Changing a minibinder against L-rhamnose mutarotase

The target is L-rhamnose mutarotase from Clostridia, or possibly one domain of it. Its site combines a pocket lined by aromatic and other nonpolar side chains with neighboring strands and loops that carry many charges.

Target sequence: MTRRFCQRAWLKPEKVDEYRRLHANAWPGVLRTIEECNLRNYRIHLLDTLVVSTFEYVGEDYEADMRRMEADPVTQDWWTHTKPCFLRHDEGIYYEDMEEIFRFDGGDAV

The starting binder is a helical protein of 89 residues: NEARRIVREMMEELERLRREAEEKAEEALSEGDSPESIEEAARTLRAFATQATGTRFLARSQLRSLARRALGGSGALSEEEELRQRMPF

The two are predicted to dock like this:
Amino acid sequence: MTRRFCQRAWLKPEKVDEYRRLHANAWPGVLRTIEECNLRNYRIHLLDTLVVSTFEYVGEDYEADMRRMEADPVTQDWWTHTKPCFLRHDEGIYYEDMEEIFRFDGGDAV
Amino acid sequence: NEARRIVREMMEELERLRREAEEKAEEALSEGDSPESIEEAARTLRAFATQATGTRFLARSQLRSLARRALGGSGALSEEEELRQRMPF
């Protein structure tokens, strides 16, 4: 069953341009891991320093898939570039979840 | 103590951001009331609002971490929530 998520976070003002540049050139290995770990329709939106990310999970074991993602060396290397762009939290928490208060799933586009 | 330091530092940063935004908005408007100058001032105020919210979020997160440590590491977040909140793509 598909699970949908929406999160927000904040960047350091001086890192906004670097964050854009990183995502204009997202690494194939990172994208592969995202797909293999059953994440779909991953979108990152930016307004000033605010980041809003949405994605879907289509797998069977969320915790296992996310731990597999954490262990991936290419993803770990990617995060060494993105983490410095975020306002830091002492325990490495960058995002907060946003509550879904409305959903309407229309039919397929075709 | 550490909690008071977190609150004080947040308040100081909010004041710095406020002053910077005021200065930049005044600079944009010093060239007149053109639509471009007004739009630049509006962007400056929006940027301030966004940064201020981020500063508050950071401080709130630090205070919650402090409280969790005082309670022996018991977290308010589920393991799944912590996993996804730690993945800053």

All complexes here are modeled, so structures and binding outcomes alike are predictions rather than measurements. Each mutant is compared with the working design, the best binder up to that point. Changes are always in the binder, and target residues are identified as such.

1. Computed against the starting design, Q62->R/A70->R/E79->K/Q85->R is roughly flat for binding. In the binder's third helix, R85 keeps the glutamine's backbone hydrogen bonds to target Y94 and Y95, while K79 trades a salt bridge with target R67 for a like-charge pairing. In the second helix, R62 sits near target R88, also positive, and R70 makes no lasting contact. The starting design stays.

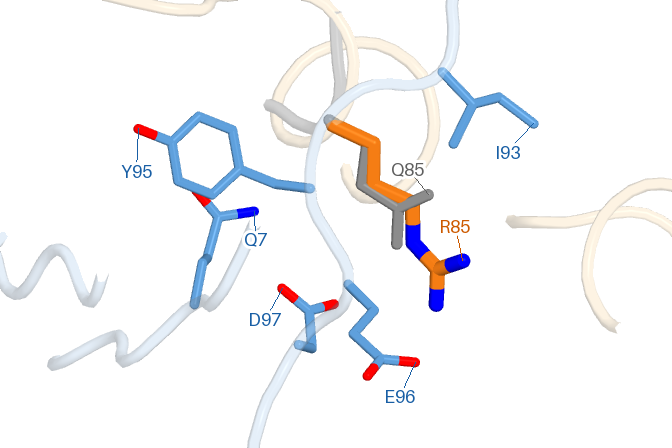
Q85->R near target Q7, I93, Y95, E96 and D97, with the old side chain gray, the new one orange and target residues blue. These views use one predicted model apiece and draw its polar contacts as dashes; a bond that most other predictions lack is treated as absent in the text.

2. When it comes to G54->I/R60->P/R86->K/F89->L, predicted binding gets far worse. The mutant cannot be placed reliably, so its contacts are unknown. Proline removes binder R60's salt bridge to target E96 and may disrupt the second helix, while leucine may underfill the pocket that holds the binder's terminal F89. None of the changes is kept.

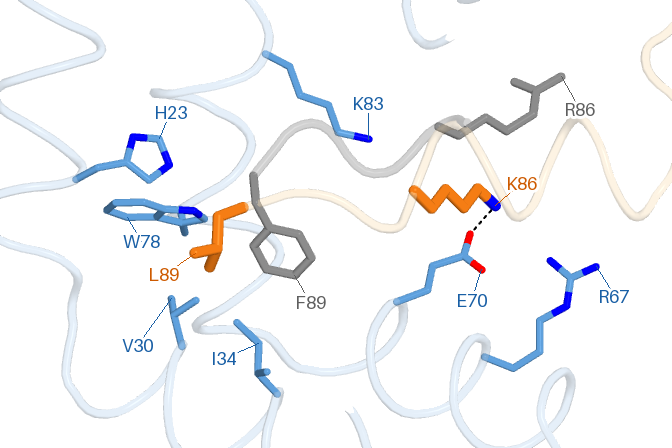
F89->L and R86->K with target H23, V30, I34, R67, E70, W78 and K83.

3. Modeled affinity following R46->M/R84->V/Q85->L/M87->R turns out far lower, and the set is dropped. No dependable complex emerges. In the working design, R46 and R84 form salt bridges with target D48 and D97, respectively, and M87 rests against target M66 and W79. Losing both bridges while putting a charge in a nonpolar spot is a plausible cause.

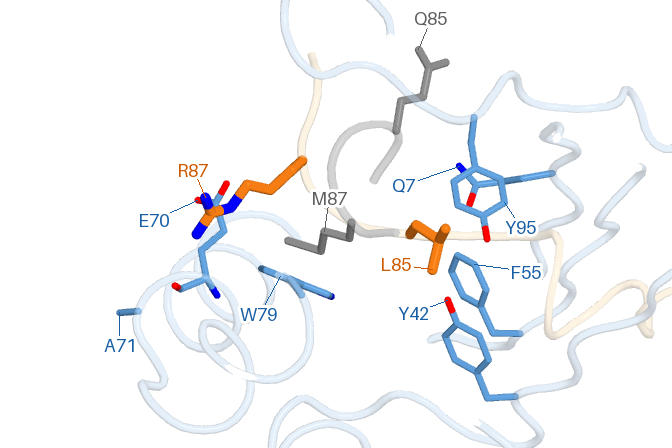
Q85->L and M87->R, laid onto the earlier design's pose, with target Q7, Y42, F55, E70, W79 and Y95.

4. For E80->D/E81->V/R84->K/F89->V, the predicted verdict is an impaired binder. Its placement is uncertain. The shorter D80 and K84 may struggle to reach target R3 and D97, and valine probably cannot span the pocket from target V30 to W79 as phenylalanine does. The working design stands.

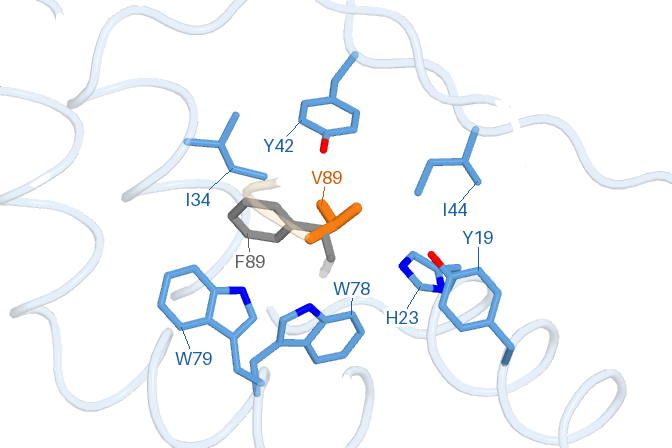
F89->V among target Y19, H23, I34, Y42, I44, W78 and W79.

5. Computed against the working design, T53->E is positive for binding and is carried forward. Both side chains lie against target W10 from the second helix. Binder L58 gains contact with target L87, while binder T50 loses a hydrogen bond and some packing. These contacts do not clearly explain the gain, though an acid may suit the nearby positive charge of target R8.

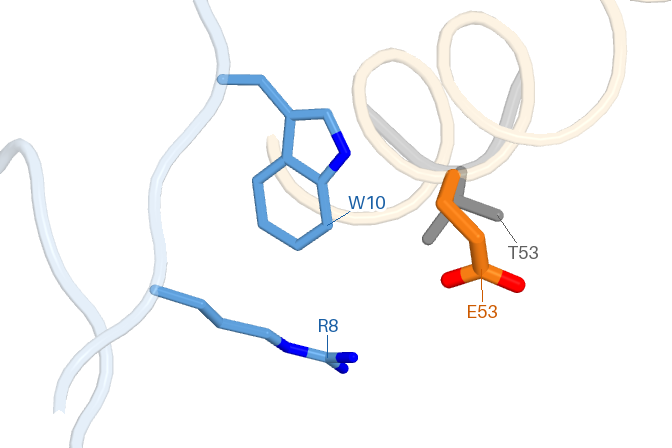
T53->E beside target R8 and W10.

6. With S30->A/T50->I/Q62->R/E79->P, predicted binding gets better, and all four changes are kept. In the second helix, I50 retains the backbone hydrogen bond to target W10 and adds packing against target L47 and L50, natural partners for a nonpolar side chain. Binder R62 settles against target H89, and binder E53 now pairs with target R8. P79 gives up both a salt bridge to target R67 and a likely repulsion from target E63, while binder A30 is off the interface. No single change can be credited.

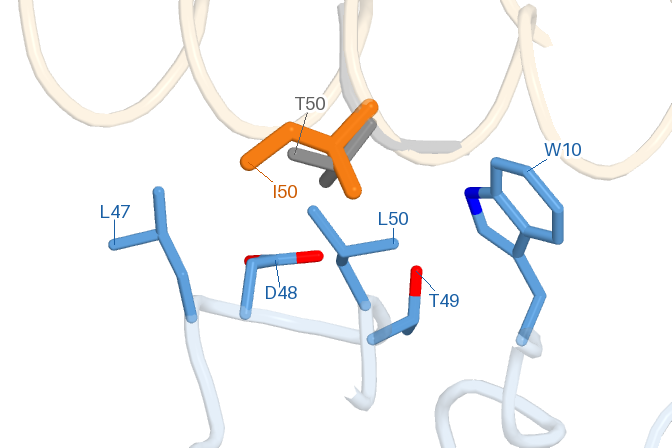
T50->I with target W10, L47, D48, T49 and L50.

7. Expected affinity following A47->S/I50->T/R62->Q/P79->E turns out lower. Three of these changes restore starting residues. Binder T50 hydrogen-bonds to target T49 but leaves the two leucines, Q62 lets go of target H89, and E79 again meets both target E63 and R67. Binder S47, like the alanine, only grazes target D48. Lost packing may be responsible, and the mutant is set aside.

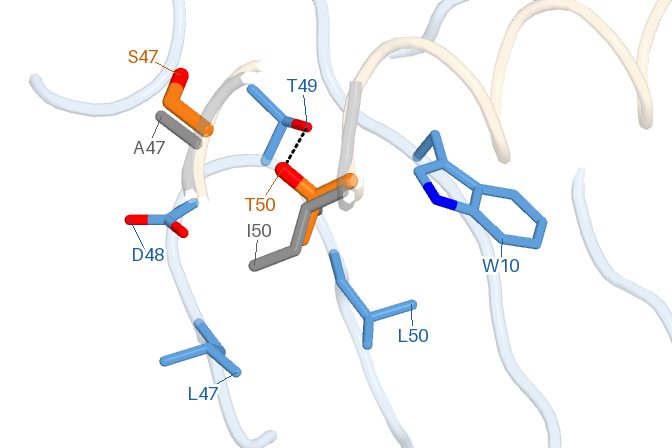
I50->T and A47->S with target W10, L47, D48, T49 and L50.

8. The computed verdict on E53->K is a weaker binder. Lysine still lies against target W10 but cannot form the salt bridge with target R8. Together with the earlier threonine comparison, this suggests a preference for negative charge here, and the binder keeps E53.

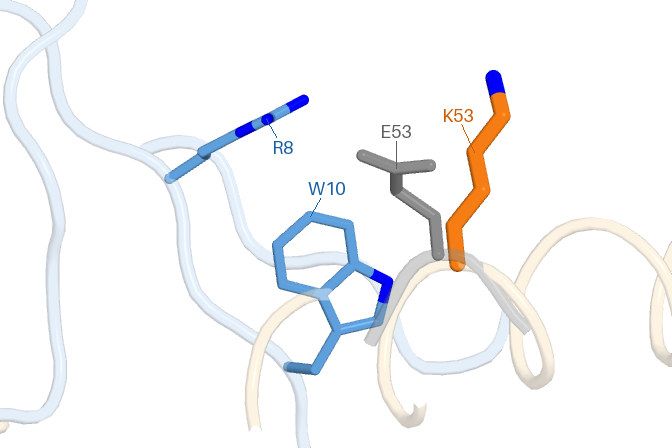
E53->K beside target R8 and W10.

9. Modeled against the working design, R46->E/R60->K/R84->F/M87->F is negative for binding and is not adopted. Binder F84 finds nonpolar company in target L39, Y42, F55 and M66 but forfeits the salt bridge to target D97, and E46 largely leaves target L47. Binder K60 still pairs with target E96, and F87 adds target M69 to its neighbors. The new aromatic packing apparently does not offset the losses.

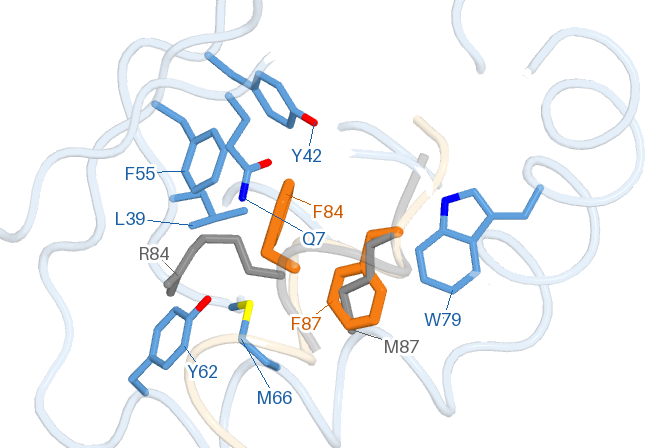
R84->F and M87->F with target Q7, L39, Y42, F55, Y62, M66 and W79.

10. As for N1->S, predicted binding stays about where it was. Neither residue holds on to the target from the start of the binder chain. A salt bridge appears elsewhere, between binder R62 and target D90, without evident benefit. The working design retains N1.

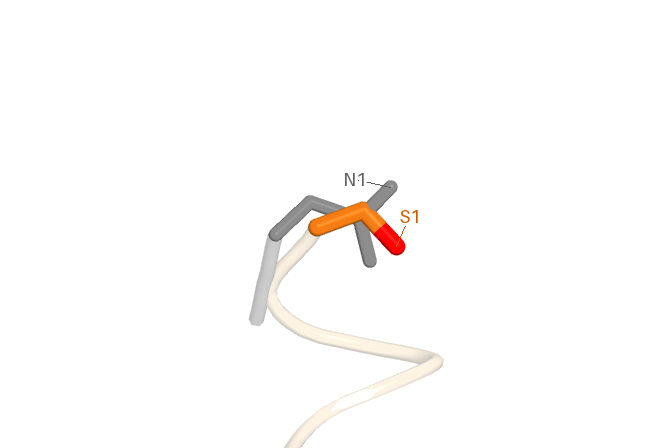
N1->S, with no target residue close enough to draw.

11. Predicted affinity after L17->I/I50->T/S65->A/Q85->R comes out lower. Binder R85 adds a salt bridge to target D97, but T50 again loses target L47 and L50, and binder F57 slips off target Y95. Binder positions 17 and 65 have little or no contact either way. The lost packing may outweigh the new charge pair, and nothing is kept.

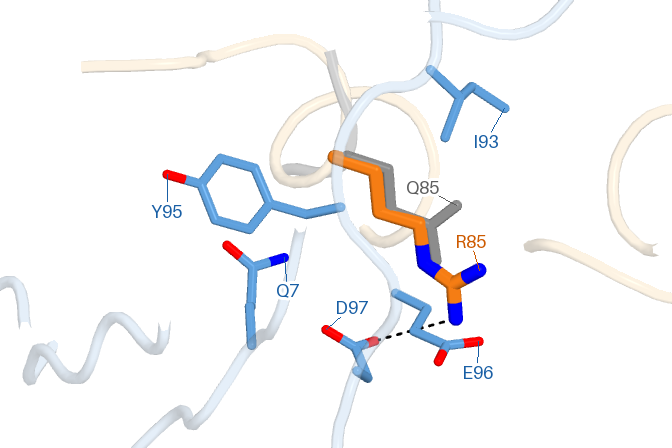
Q85->R near target Q7, I93, Y95, E96 and D97.

12. For P35->V/E39->A/F48->A/Q85->L, the modeled verdict is an improved binder, which becomes the working design. Its L85 preserves the backbone hydrogen bonds to target Y94 and Y95 and extends its packing from target Y95 to E96. Binder I50, R86 and P88 also gain contacts, although E53 loses its bridge to target R8. Leucine plausibly suits the tyrosine surface, but the other changes, all away from the target, could contribute through the binder's fold.

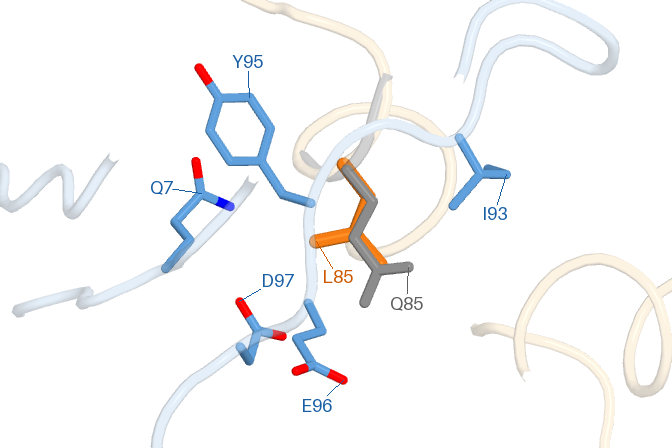
Q85->L near target Q7, I93, Y95, E96 and D97.

13. Computed against the working design, R46->K/F57->M/E81->Y/L85->E is strongly negative for binding. Binder E85 loses the backbone bonds to target Y94 and Y95, perhaps because an acid is unwelcome near target E96 and D97. Binder M57 also leaves both tyrosines, K46 lacks the bridge to target D48, and Y81 finds no stable partner. The mutant is discarded.

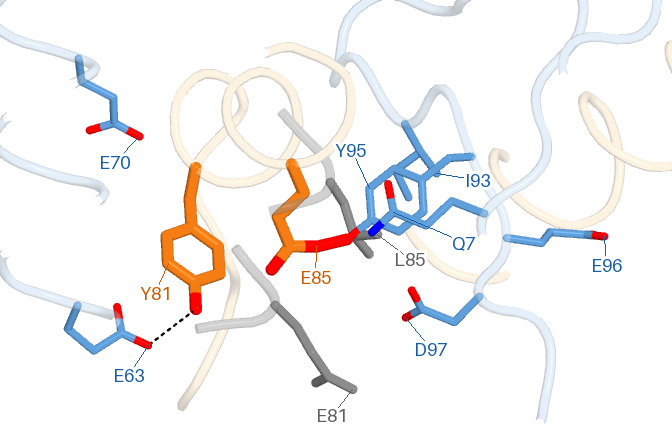
L85->E and E81->Y with target Q7, E63, E70, I93, Y95, E96 and D97.

14. When it comes to L58->E, modeled binding gets worse. This second-helix residue keeps its contact with target R88 and adds target L87, so the contacts do not explain the decline. Glutamate forms no salt bridge with that arginine and may pay a cost for shedding water. Leucine stays.

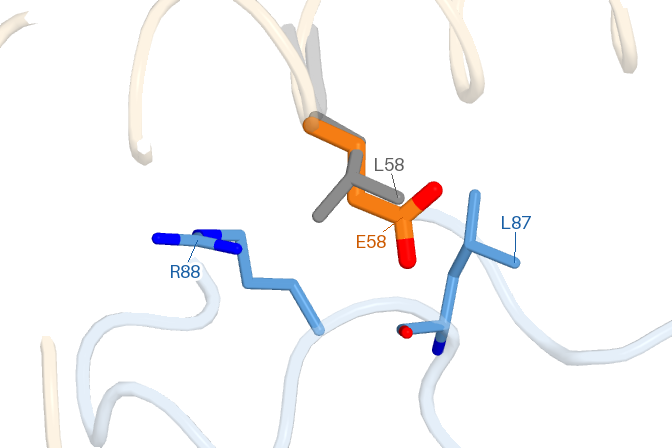
L58->E beside target L87 and R88.

15. Computed affinity following R46->K/F57->Y/R86->Y/P88->T turns out lower. Binder K46 keeps the bridge to target D48 but leaves target L47, and Y57 adds hydrogen bonds to the target backbone. Binder position 86 moves from target E91 and I93 to the region of target M66 and W79. In the binder's tail, T88 loses proline's backbone hydrogen bond to target T82 and its packing against target K83 and Y95. A disturbed tail may be the cost, and the working design holds.

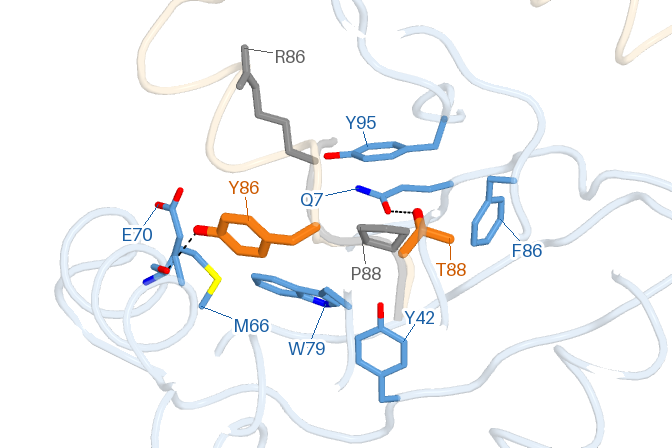
P88->T and R86->Y with target Q7, Y42, M66, E70, W79, F86 and Y95.

16. The predicted verdict on A47->S/I50->T/L85->R/P88->G is an impaired binder, so it is not kept. Binder S47 meets target D48, and T50 hydrogen-bonds to it but loses target L47. Binder R85 lacks the backbone bonds to target Y94 and Y95. G88 retains the bond to target T82 but none of proline's packing, and its flexibility may loosen the tail.

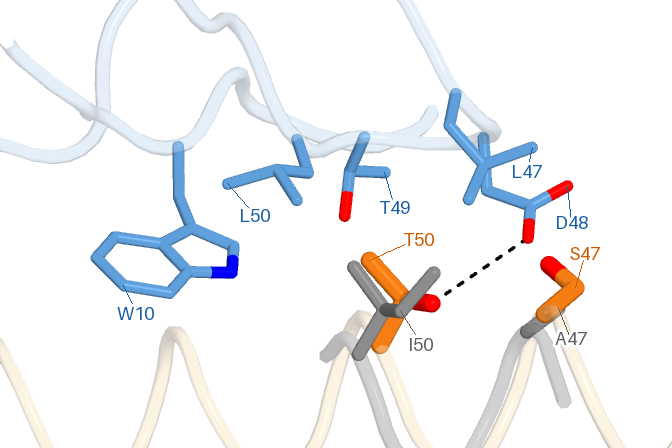
I50->T and A47->S near target W10, L47, D48, T49 and L50.

The best design overall is mutant 12, predicted to bind far better than the start, with a confidently modeled interface. It carries S30->A/P35->V/E39->A/F48->A/T50->I/T53->E/Q62->R/E79->P/Q85->L.

Final sequence: NEARRIVREMMEELERLRREAEEKAEEALAEGDSVESIAEAARTLRAAAIQAEGTRFLARSRLRSLARRALGGSGALSPEEELRLRMPF

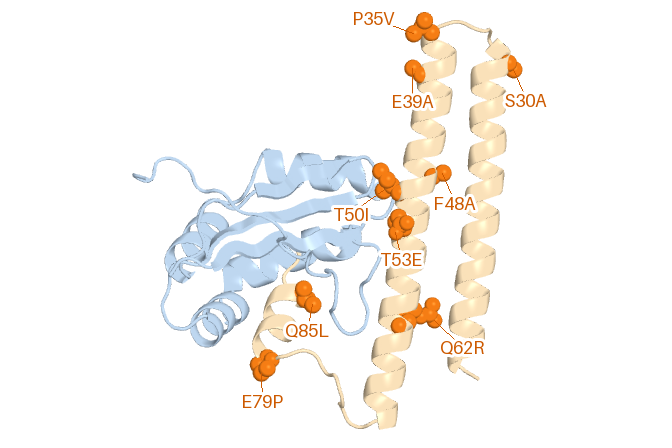
The final complex, with the target pale blue, the binder pale orange and side chains that differ from the start as orange spheres.

The predictions favor a binder that grips this target in two regions. Along the second helix, they favor nonpolar I50 against target L47 and L50, an acid at 53 beside target W10 and R8, and leucine over glutamate at 58. The best design also retains aromatic F57 against target W10, Y94 and Y95, with binder R46 and R60 paired to target D48 and E96.

In the third helix and tail, the favored pattern pairs binder E80 and R84 with target R3 and D97, and sets L85 with its backbone bonded to target Y94 and Y95. The binder's nonpolar M87, rigid P88 and aromatic F89 occupy the pocket and its rim. The predictions argue against lysine at 53 and glutamate at 58, each tested alone. More tentatively, because these changes come in groups, they discourage threonine at 50, proline at 60, an acid at 85, a charge at 87, replacing R46, R84 or P88, and shrinking F89.